# Binding the strands and loops of a YdhG-like domain

The target, a YdhG-like domain-containing protein, poses a problem of mixed chemistry. Aromatic and aliphatic side chains lie among lysines and exposed backbone groups, so a binder has to cover greasy surface without stranding polar atoms that would otherwise pair with water. All structures and binding outcomes here are computed predictions, not measurements.

Target sequence: MNNEIHNYIQKQKSPQKDICRRLRRLIFKTIPGVKEEMKWGVPVFAGGKFYIGALKKQVNLGFSVKGLAKKEAALFEGGGKLMRHIKIGTLKDIDEKRIVKLLKMVNKKSKCEKNCF

Starting design, a helical minibinder of 94 residues: SEEEIMEEEIKKALAKIKKLSEKQFAKVKEAFKKGEDNAYSLLIELKFSHRLLVNATKKKMEKQGVSPETVKKMEDRLFAILEKQEKKDLKELD

A model of the two together, with the target as the first chain:
């Protein structure tokens, strides 16, 4: 268990704390053995393909969109060419089937073949 | 010499990183100050852009026939500079 990421999540207020826990669990369930580390002030997964960022009113689940088709990148919020996200304001907003599909697509298709770095 | 190539490529890469950062980090700071939804995505977009520049430098040096040892020296120097700046940036965003 990564102690730095555990501590990051434990510091969050509710509901962000519970959302972060749920998202972290879902990432590991979907991508067994995924590498996790603290980077840029947030938990980062799969060498930069994903992040979990707690904000004042929501949690963002971040996705590297490098190498995705335009239609695929359009599934995500934000205007970045490399990093976008989906916004999660409450536990109720967690659509696990949708998130699992997005995680699998990005893990397979994002151009981080030898890490994003 | 390979050392001269490395020093010139590091100089060029740092200049590009500085130009990109001056423009984009102002946007990152504003997003964090205002609590905008995209604050972390903007920060990470910038950090990815920096690392893409290092990789482009690596590929250029490899095409010039520079040894893997010298390419690694270049990477280590640029990443050390980037990591130091990342710590400063994160403190400024606090």
């Amino acid at each position: 268990m990564n102690n730095e990421i555990h501590n990051y999540i434990q510091k969050q207020k509710s509901p962000q704390k519970d959302i972060c826990r749920r998202l972290r669990r879902l990432i590991f369930k979907t991508i067994p053995g995924v590498k996790e580390e603290m980077k840029w002030g947030v938990p980062v997964f799969a060498g930069g393909k994903f992040y979990i960022g707690a904000l004042k009113k929501q949690v963002n689940l971040g996705f590297s969109v490098k190498g995705l088709a335009k239609k695929e990148a359009a599934l995500f919020e934000g205007g970045g060419k490399l990093m976008r996200h989906i916004k999660i304001g409450t536990l109720k907003d967690i659509d696990e089937k949708r998130i699992v599909k997005l995680l699998k697509m990005v893990n397979k298709k994002s151009k981080c073949e030898k890490n994003c770095f | 010499s390979e050392e001269e190539i490395m020093e010139e490529e590091i100089k060029k890469a740092l200049a590009k990183i500085k130009k990109l950062s001056e423009k984009q980090f102002a946007k990152v700071k504003e997003a964090f100050k205002k609590g905008e939804d995209n604050a972390y995505s903007l920060l990470i977009e910038l950090k990815f852009s920096h690392r893409l520049l290092v990789n482009a430098t690596k590929k250029k040096m490899e095409k010039q026939g520079v040894s893997p040892e010298t390419v690694k020296k270049m990477e280590d120097r640029l990443f050390a500079i980037l990591e130091k700046q990342e710590k400063k940036d994160l403190k400024e965003l606090d």

Each trial makes replacements in the template, the best binder design so far, and is compared with it.

## Helix 2 against the target's strands

Trial 1 changes serine 41 to aspartate. In the binder's helix 2, Ser41 hydrogen-bonds to target Tyr51 and His85 and rests against Met83. If the binder takes on this replacement, its engagement with the target is predicted to be enhanced, and the design becomes the template. Asp41 keeps both side-chain hydrogen bonds, loses a backbone bond to Tyr51, and extends its packing to target Arg84 and His85. The broader fit of a still compact polar group may be what helps in this template.

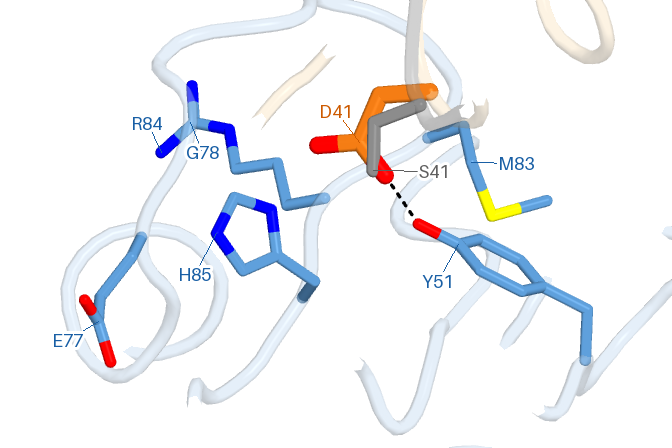
Serine 41 (old side chain, gray) to aspartate (new, orange), with target Tyr51, Arg84 and His85 (blue). The close-ups each come from a single predicted structure, whose polar contacts are dashed; the text counts only contacts that most of the models share.

Trial 2 changes that same aspartate 41 to phenylalanine. Against the target, this makes for a far worse predicted binder, so Asp41 stays. Phe41 touches only target Gly80, and binder Glu45 loses its hydrogen bonds to the backbone of target Lys81 and Leu82. The ring cannot supply aspartate's hydrogen bonds, and its bulk probably disturbs the neighboring contacts.

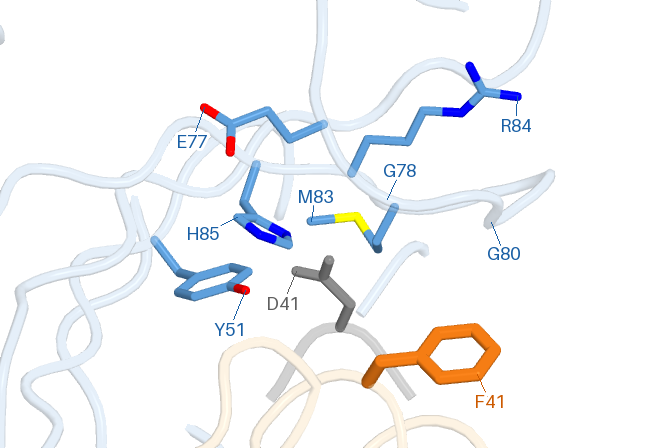
Aspartate 41 to phenylalanine, with target Tyr51, Gly80 and His85.

Trial 3 changes asparagine 55 to lysine, farther along helix 2, where the asparagine only grazes target Asn115. The replacement is predicted to leave binding about the same and is not kept. Lys55 finds no lasting partner, which suggests that this position lies outside the working interface.

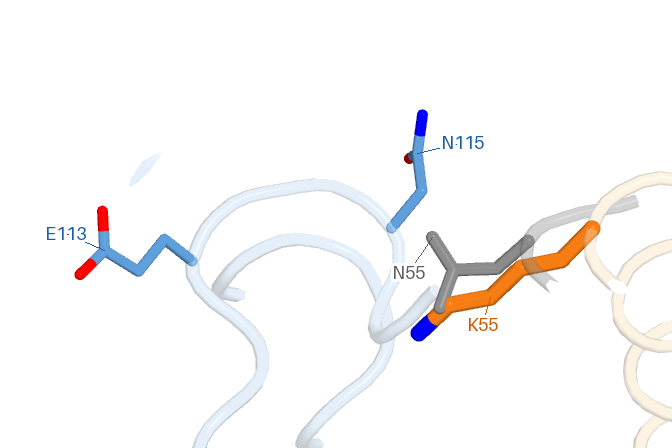
Asparagine 55 to lysine, with target Glu113 and Asn115.

Trial 4 changes aspartate 37 to arginine and aspartate 41 to glutamine. Asp37, in the binder loop before helix 2, forms a salt bridge with target Lys87 and hydrogen-bonds to Gln58 and Asn60, while Asp41 holds target Tyr51 and His85. Applied to the template, the pair yields a far looser predicted binder and is discarded. The binder cannot be placed reliably, so its contacts are unknown. Repulsion between Arg37 and target Lys87 is plausible, but either replacement could be responsible.

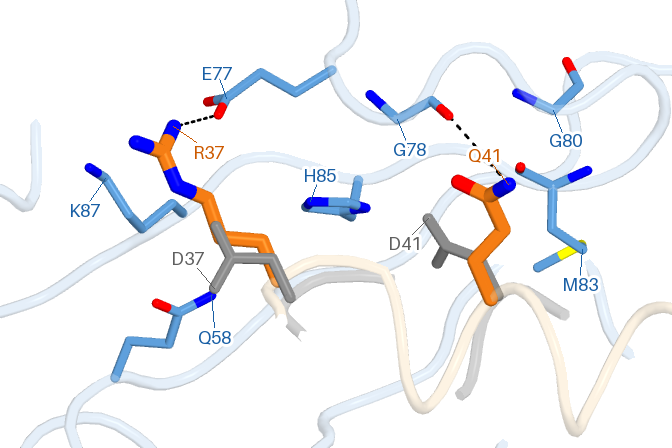
Aspartate 37 to arginine and aspartate 41 to glutamine, with target Gln58, His85 and Lys87.

## The face of helix 2 and the loop before it

Trial 5 changes tyrosine 40 to proline and phenylalanine 48 to methionine. Tyr40 lies across target Val42, Tyr51, Gly53 and Leu55, and Phe48 meets target Leu82 and Cys116. With both replacements, predicted engagement is enhanced, and both enter the template. Pro40 retains only target Tyr51 and Leu55, while Met48 sits against target Leu82 and Met83. Proline often suits a helix's first turn, and flexible methionine may settle more easily than a ring, but neither can be credited alone.

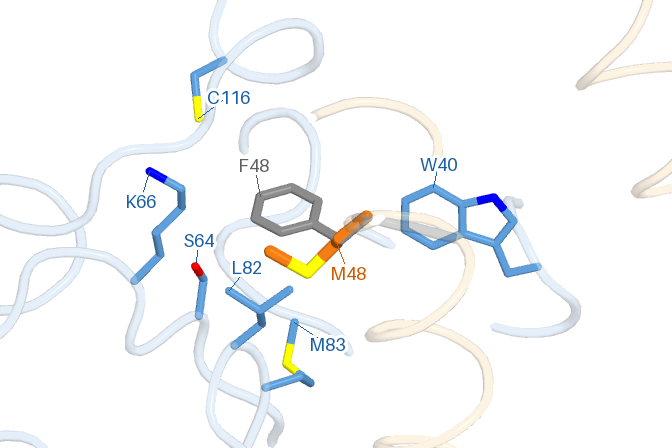
Phenylalanine 48 to methionine, with target Leu82, Met83 and Cys116.

Trial 6 changes glycine 35 to aspartate and leucine 52 to methionine. Gly35, in the binder loop, has no stable partner, and Leu52 touches target Lys66 and Leu82. The pair makes for an essentially unchanged binder in the prediction, and the template stands. Asp35 reaches target Lys56, while Met52 keeps only target Lys66. The effects may cancel, or both may be negligible.

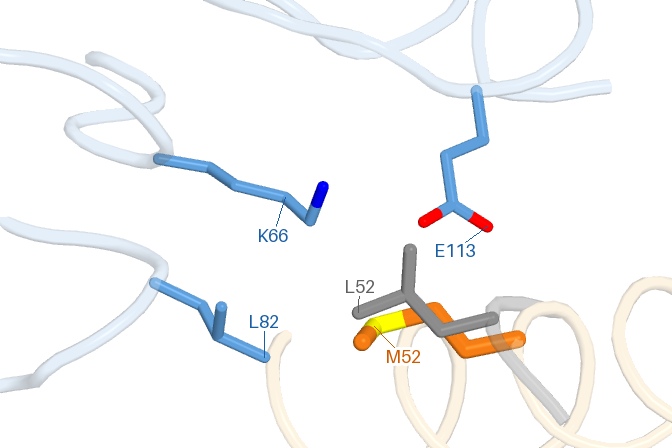
Leucine 52 to methionine, with target Lys66 and Leu82.

Trial 7 changes the unengaged glycine 35 to aspartate alone. This is predicted to leave binding about the same and is not kept. Asp35 again touches target Lys56, without a salt bridge. Taken with trial 6, this suggests that neither replacement matters much.

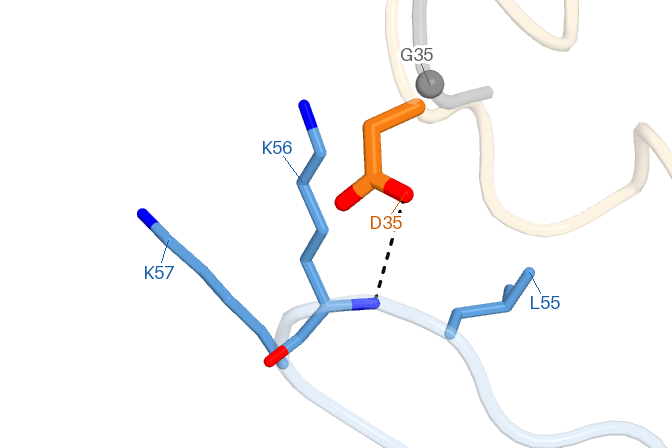
Glycine 35 to aspartate, with target Leu55, Lys56 and Lys57.

Trial 8 changes glutamate 45 to serine and histidine 50 to glutamine. Glu45 lies along the target loop from Gly80 to Leu82 and hydrogen-bonds to its backbone, whereas His50 makes no consistent contact. The pair yields a predicted binder equivalent to the template, which is retained. Ser45 merely brushes target Leu82 and Met83, and Gln50 stays unengaged. The contacts do not explain why the lost bonds cost so little.

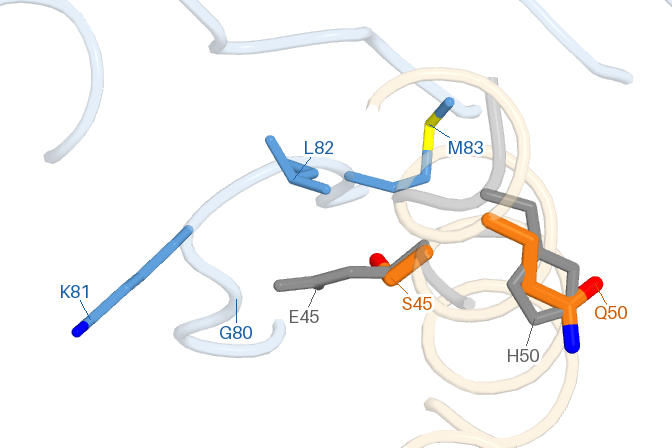
Glutamate 45 to serine and histidine 50 to glutamine, with target Gly80 through Met83.

Trial 9 changes proline 40 to leucine, opposite target Tyr51 and Leu55. If the binder takes on leucine, its engagement is expected to be preserved, and proline stays. Leu40 recovers the contacts with target Val42 and Gly53 that tyrosine makes, so covering more of this patch apparently adds little.

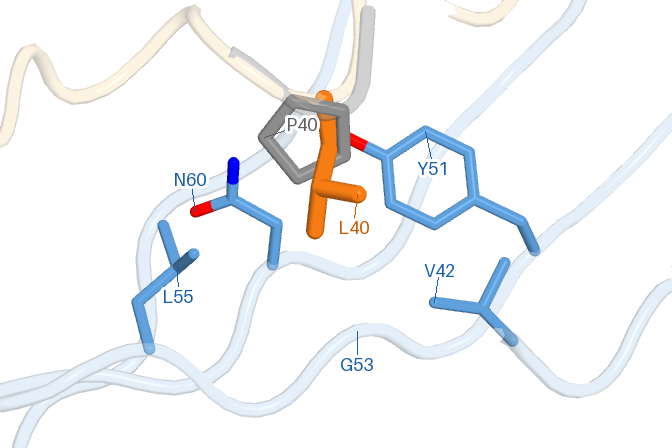
Proline 40 to leucine, with target Val42, Tyr51, Gly53 and Leu55.

## Around the target's Trp40 and Tyr51

Trial 10 changes leucine 43 to alanine, where helix 2 leans on target Trp40. This makes for a far worse predicted binder and is rejected. Ala43 still touches the tryptophan, and binder Phe25 now does too, while contacts shift at binder Asp37, Glu45 and Met48. Leucine's bulk may support the indole ring or the binder's own helix packing, though the contacts alone do not account for so large a loss.

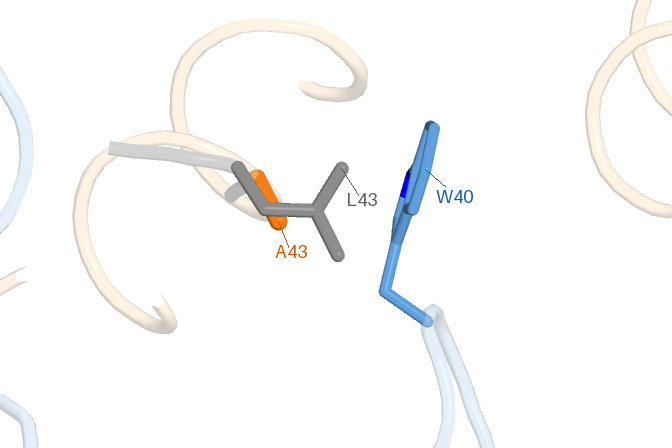
Leucine 43 to alanine, with target Trp40.

Trial 11 changes proline 40 to serine and phenylalanine 79 to asparagine. Pro40 touches target Tyr51 and Leu55, while Phe79, in helix 3, has no regular contact with the target. The pair is predicted to weaken binding and is dropped. Ser40 keeps only target Tyr51, Asn79 gains no partner, and binder Leu52 leaves target Leu82. Lost nonpolar contact or a less stable binder fold could explain the result.

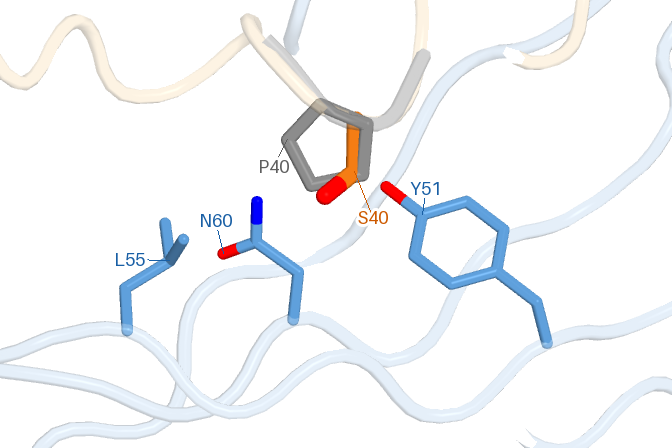
Proline 40 to serine, with target Tyr51, Leu55 and Asn60.

Trial 12 changes asparagine 38 to alanine and aspartate 41 to serine. Asn38 skims target Gly78 and His85, and Asp41 bonds to target Tyr51 and His85. The pair yields a binder computed to match the template and is not adopted. Ala38 brushes target His85, and Ser41 resumes its original hydrogen bonds. Aspartate's advantage in trial 1 may depend on its surroundings, or Ala38 may offset its loss.

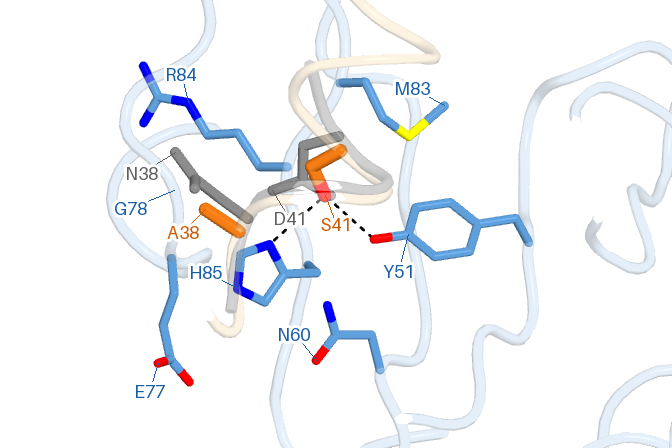
Asparagine 38 to alanine and aspartate 41 to serine, with target Tyr51, Gly78 and His85.

Trial 13 changes lysine 47 to glycine and aspartate 89 to tyrosine. Lys47, in helix 2, rests on target Trp40, and Asp89, in helix 3, has no settled contact. If the binder takes on both, its engagement is predicted to be enhanced, and they join the template. Gly47 scarcely meets the target, but Tyr89 and binder Leu46 now lie against Trp40. Removing the lysine may let the indole nestle between the helices beside a new aromatic partner, although neither replacement is tested alone.

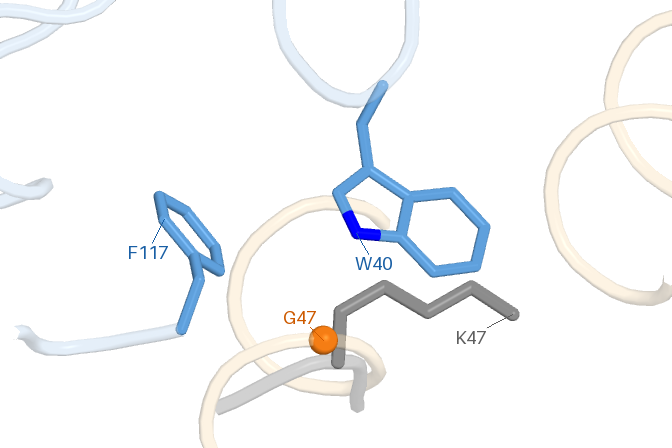
Lysine 47 to glycine, with target Trp40 and Phe117.

## The binder loop and the nonpolar center

Trial 14 changes aspartate 37 to isoleucine and phenylalanine 79 to leucine. Asp37 pairs with target Lys87 and contacts Gln58 and Asn60, while Phe79 has no target partner. The pair makes for a far worse predicted binder and is discarded. Ile37 keeps the backbone bond to target Asn60 and touches Gln58 and His85, but the salt bridge is gone. Leu79 remains unengaged. Losing the negative charge would also fit trial 4, though both trials carry a second replacement.

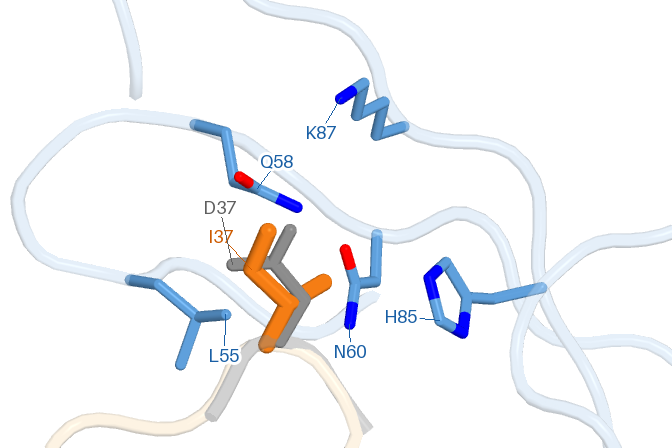
Aspartate 37 to isoleucine, with target Gln58, Asn60, His85 and Lys87.

Trial 15 changes isoleucine 44 to leucine, in helix 2 amid target Trp40, Tyr51, Met83 and Phe117. This is predicted to leave binding about the same, so isoleucine stays. Leu44 keeps those partners and adds target Val42, suggesting that the patch accepts either branching pattern.

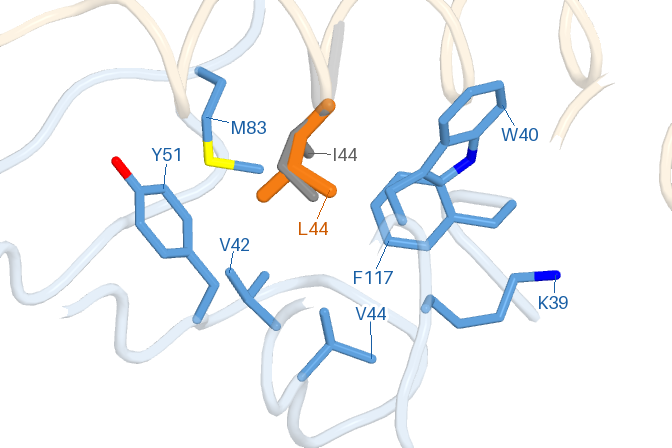
Isoleucine 44 to leucine, with target Trp40, Val42, Tyr51, Met83 and Phe117.

Trial 16 combines glycine 35 to aspartate, at the unengaged loop position, with isoleucine 44 to leucine in that same patch. Together they yield a predicted binder on a par with the template, and neither is kept. Asp35 reaches target Lys56 and Leu44 adds target Val42, as each does separately. These extra contacts seem too marginal to count even in combination.

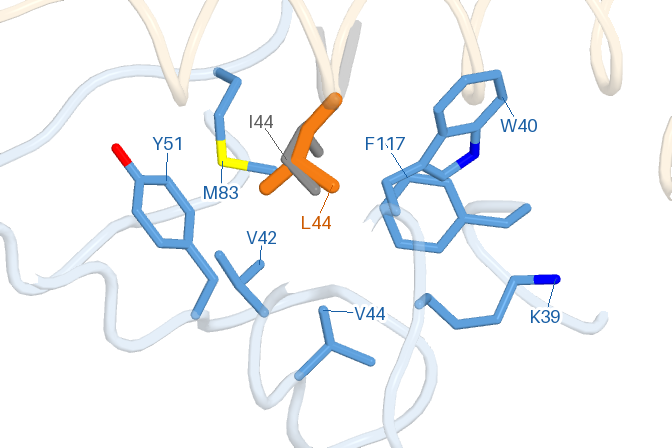
Isoleucine 44 to leucine in trial 16, with target Trp40, Val42 and Tyr51.

## The whole interface

The best design is the template from trial 13, predicted to bind far better than the start. It carries tyrosine 40 to proline, serine 41 to aspartate, lysine 47 to glycine, phenylalanine 48 to methionine and aspartate 89 to tyrosine.

Final sequence: SEEEIMEEEIKKALAKIKKLSEKQFAKVKEAFKKGEDNAPDLLIELGMSHRLLVNATKKKMEKQGVSPETVKKMEDRLFAILEKQEKKYLKELD

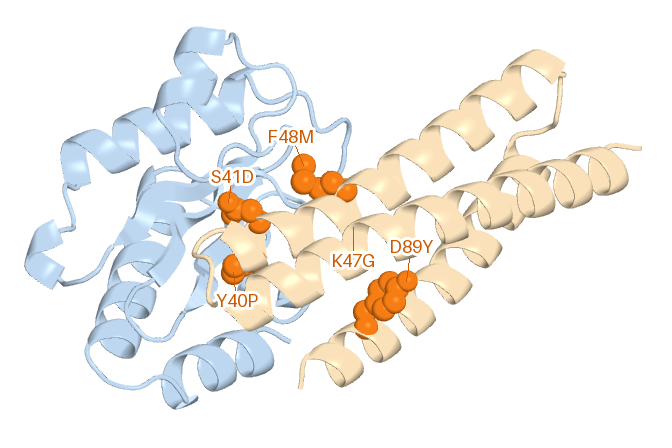
The final complex, with the target pale blue, the binder pale orange and side chains that differ from the start as orange spheres.

The predictions favor enclosing target Trp40 between helices 2 and 3, using binder Leu43, Ile44, Leu46, His50, Glu86, Tyr89 and Leu90. Position 43 appears to need nonpolar bulk, position 44 accepts isoleucine or leucine, and Gly47 is favored together with Tyr89. Proline or leucine at binder position 40 covers target Tyr51 and Leu55, in designs where binder Met48 meets target Leu82 and Met83.

On the polar side, they favor binder Asp37 facing target Lys87, and a small hydrogen-bonding residue at binder position 41 for target Tyr51 and His85, with aspartate doing at least as well as serine. The replacements tried at binder positions 35, 45, 50, 52 and 55 make little predicted difference. The clearest things to avoid are phenylalanine at 41 and alanine at 43. Giving up binder Asp37 or Phe79 also looks risky, though that evidence comes only from paired replacements.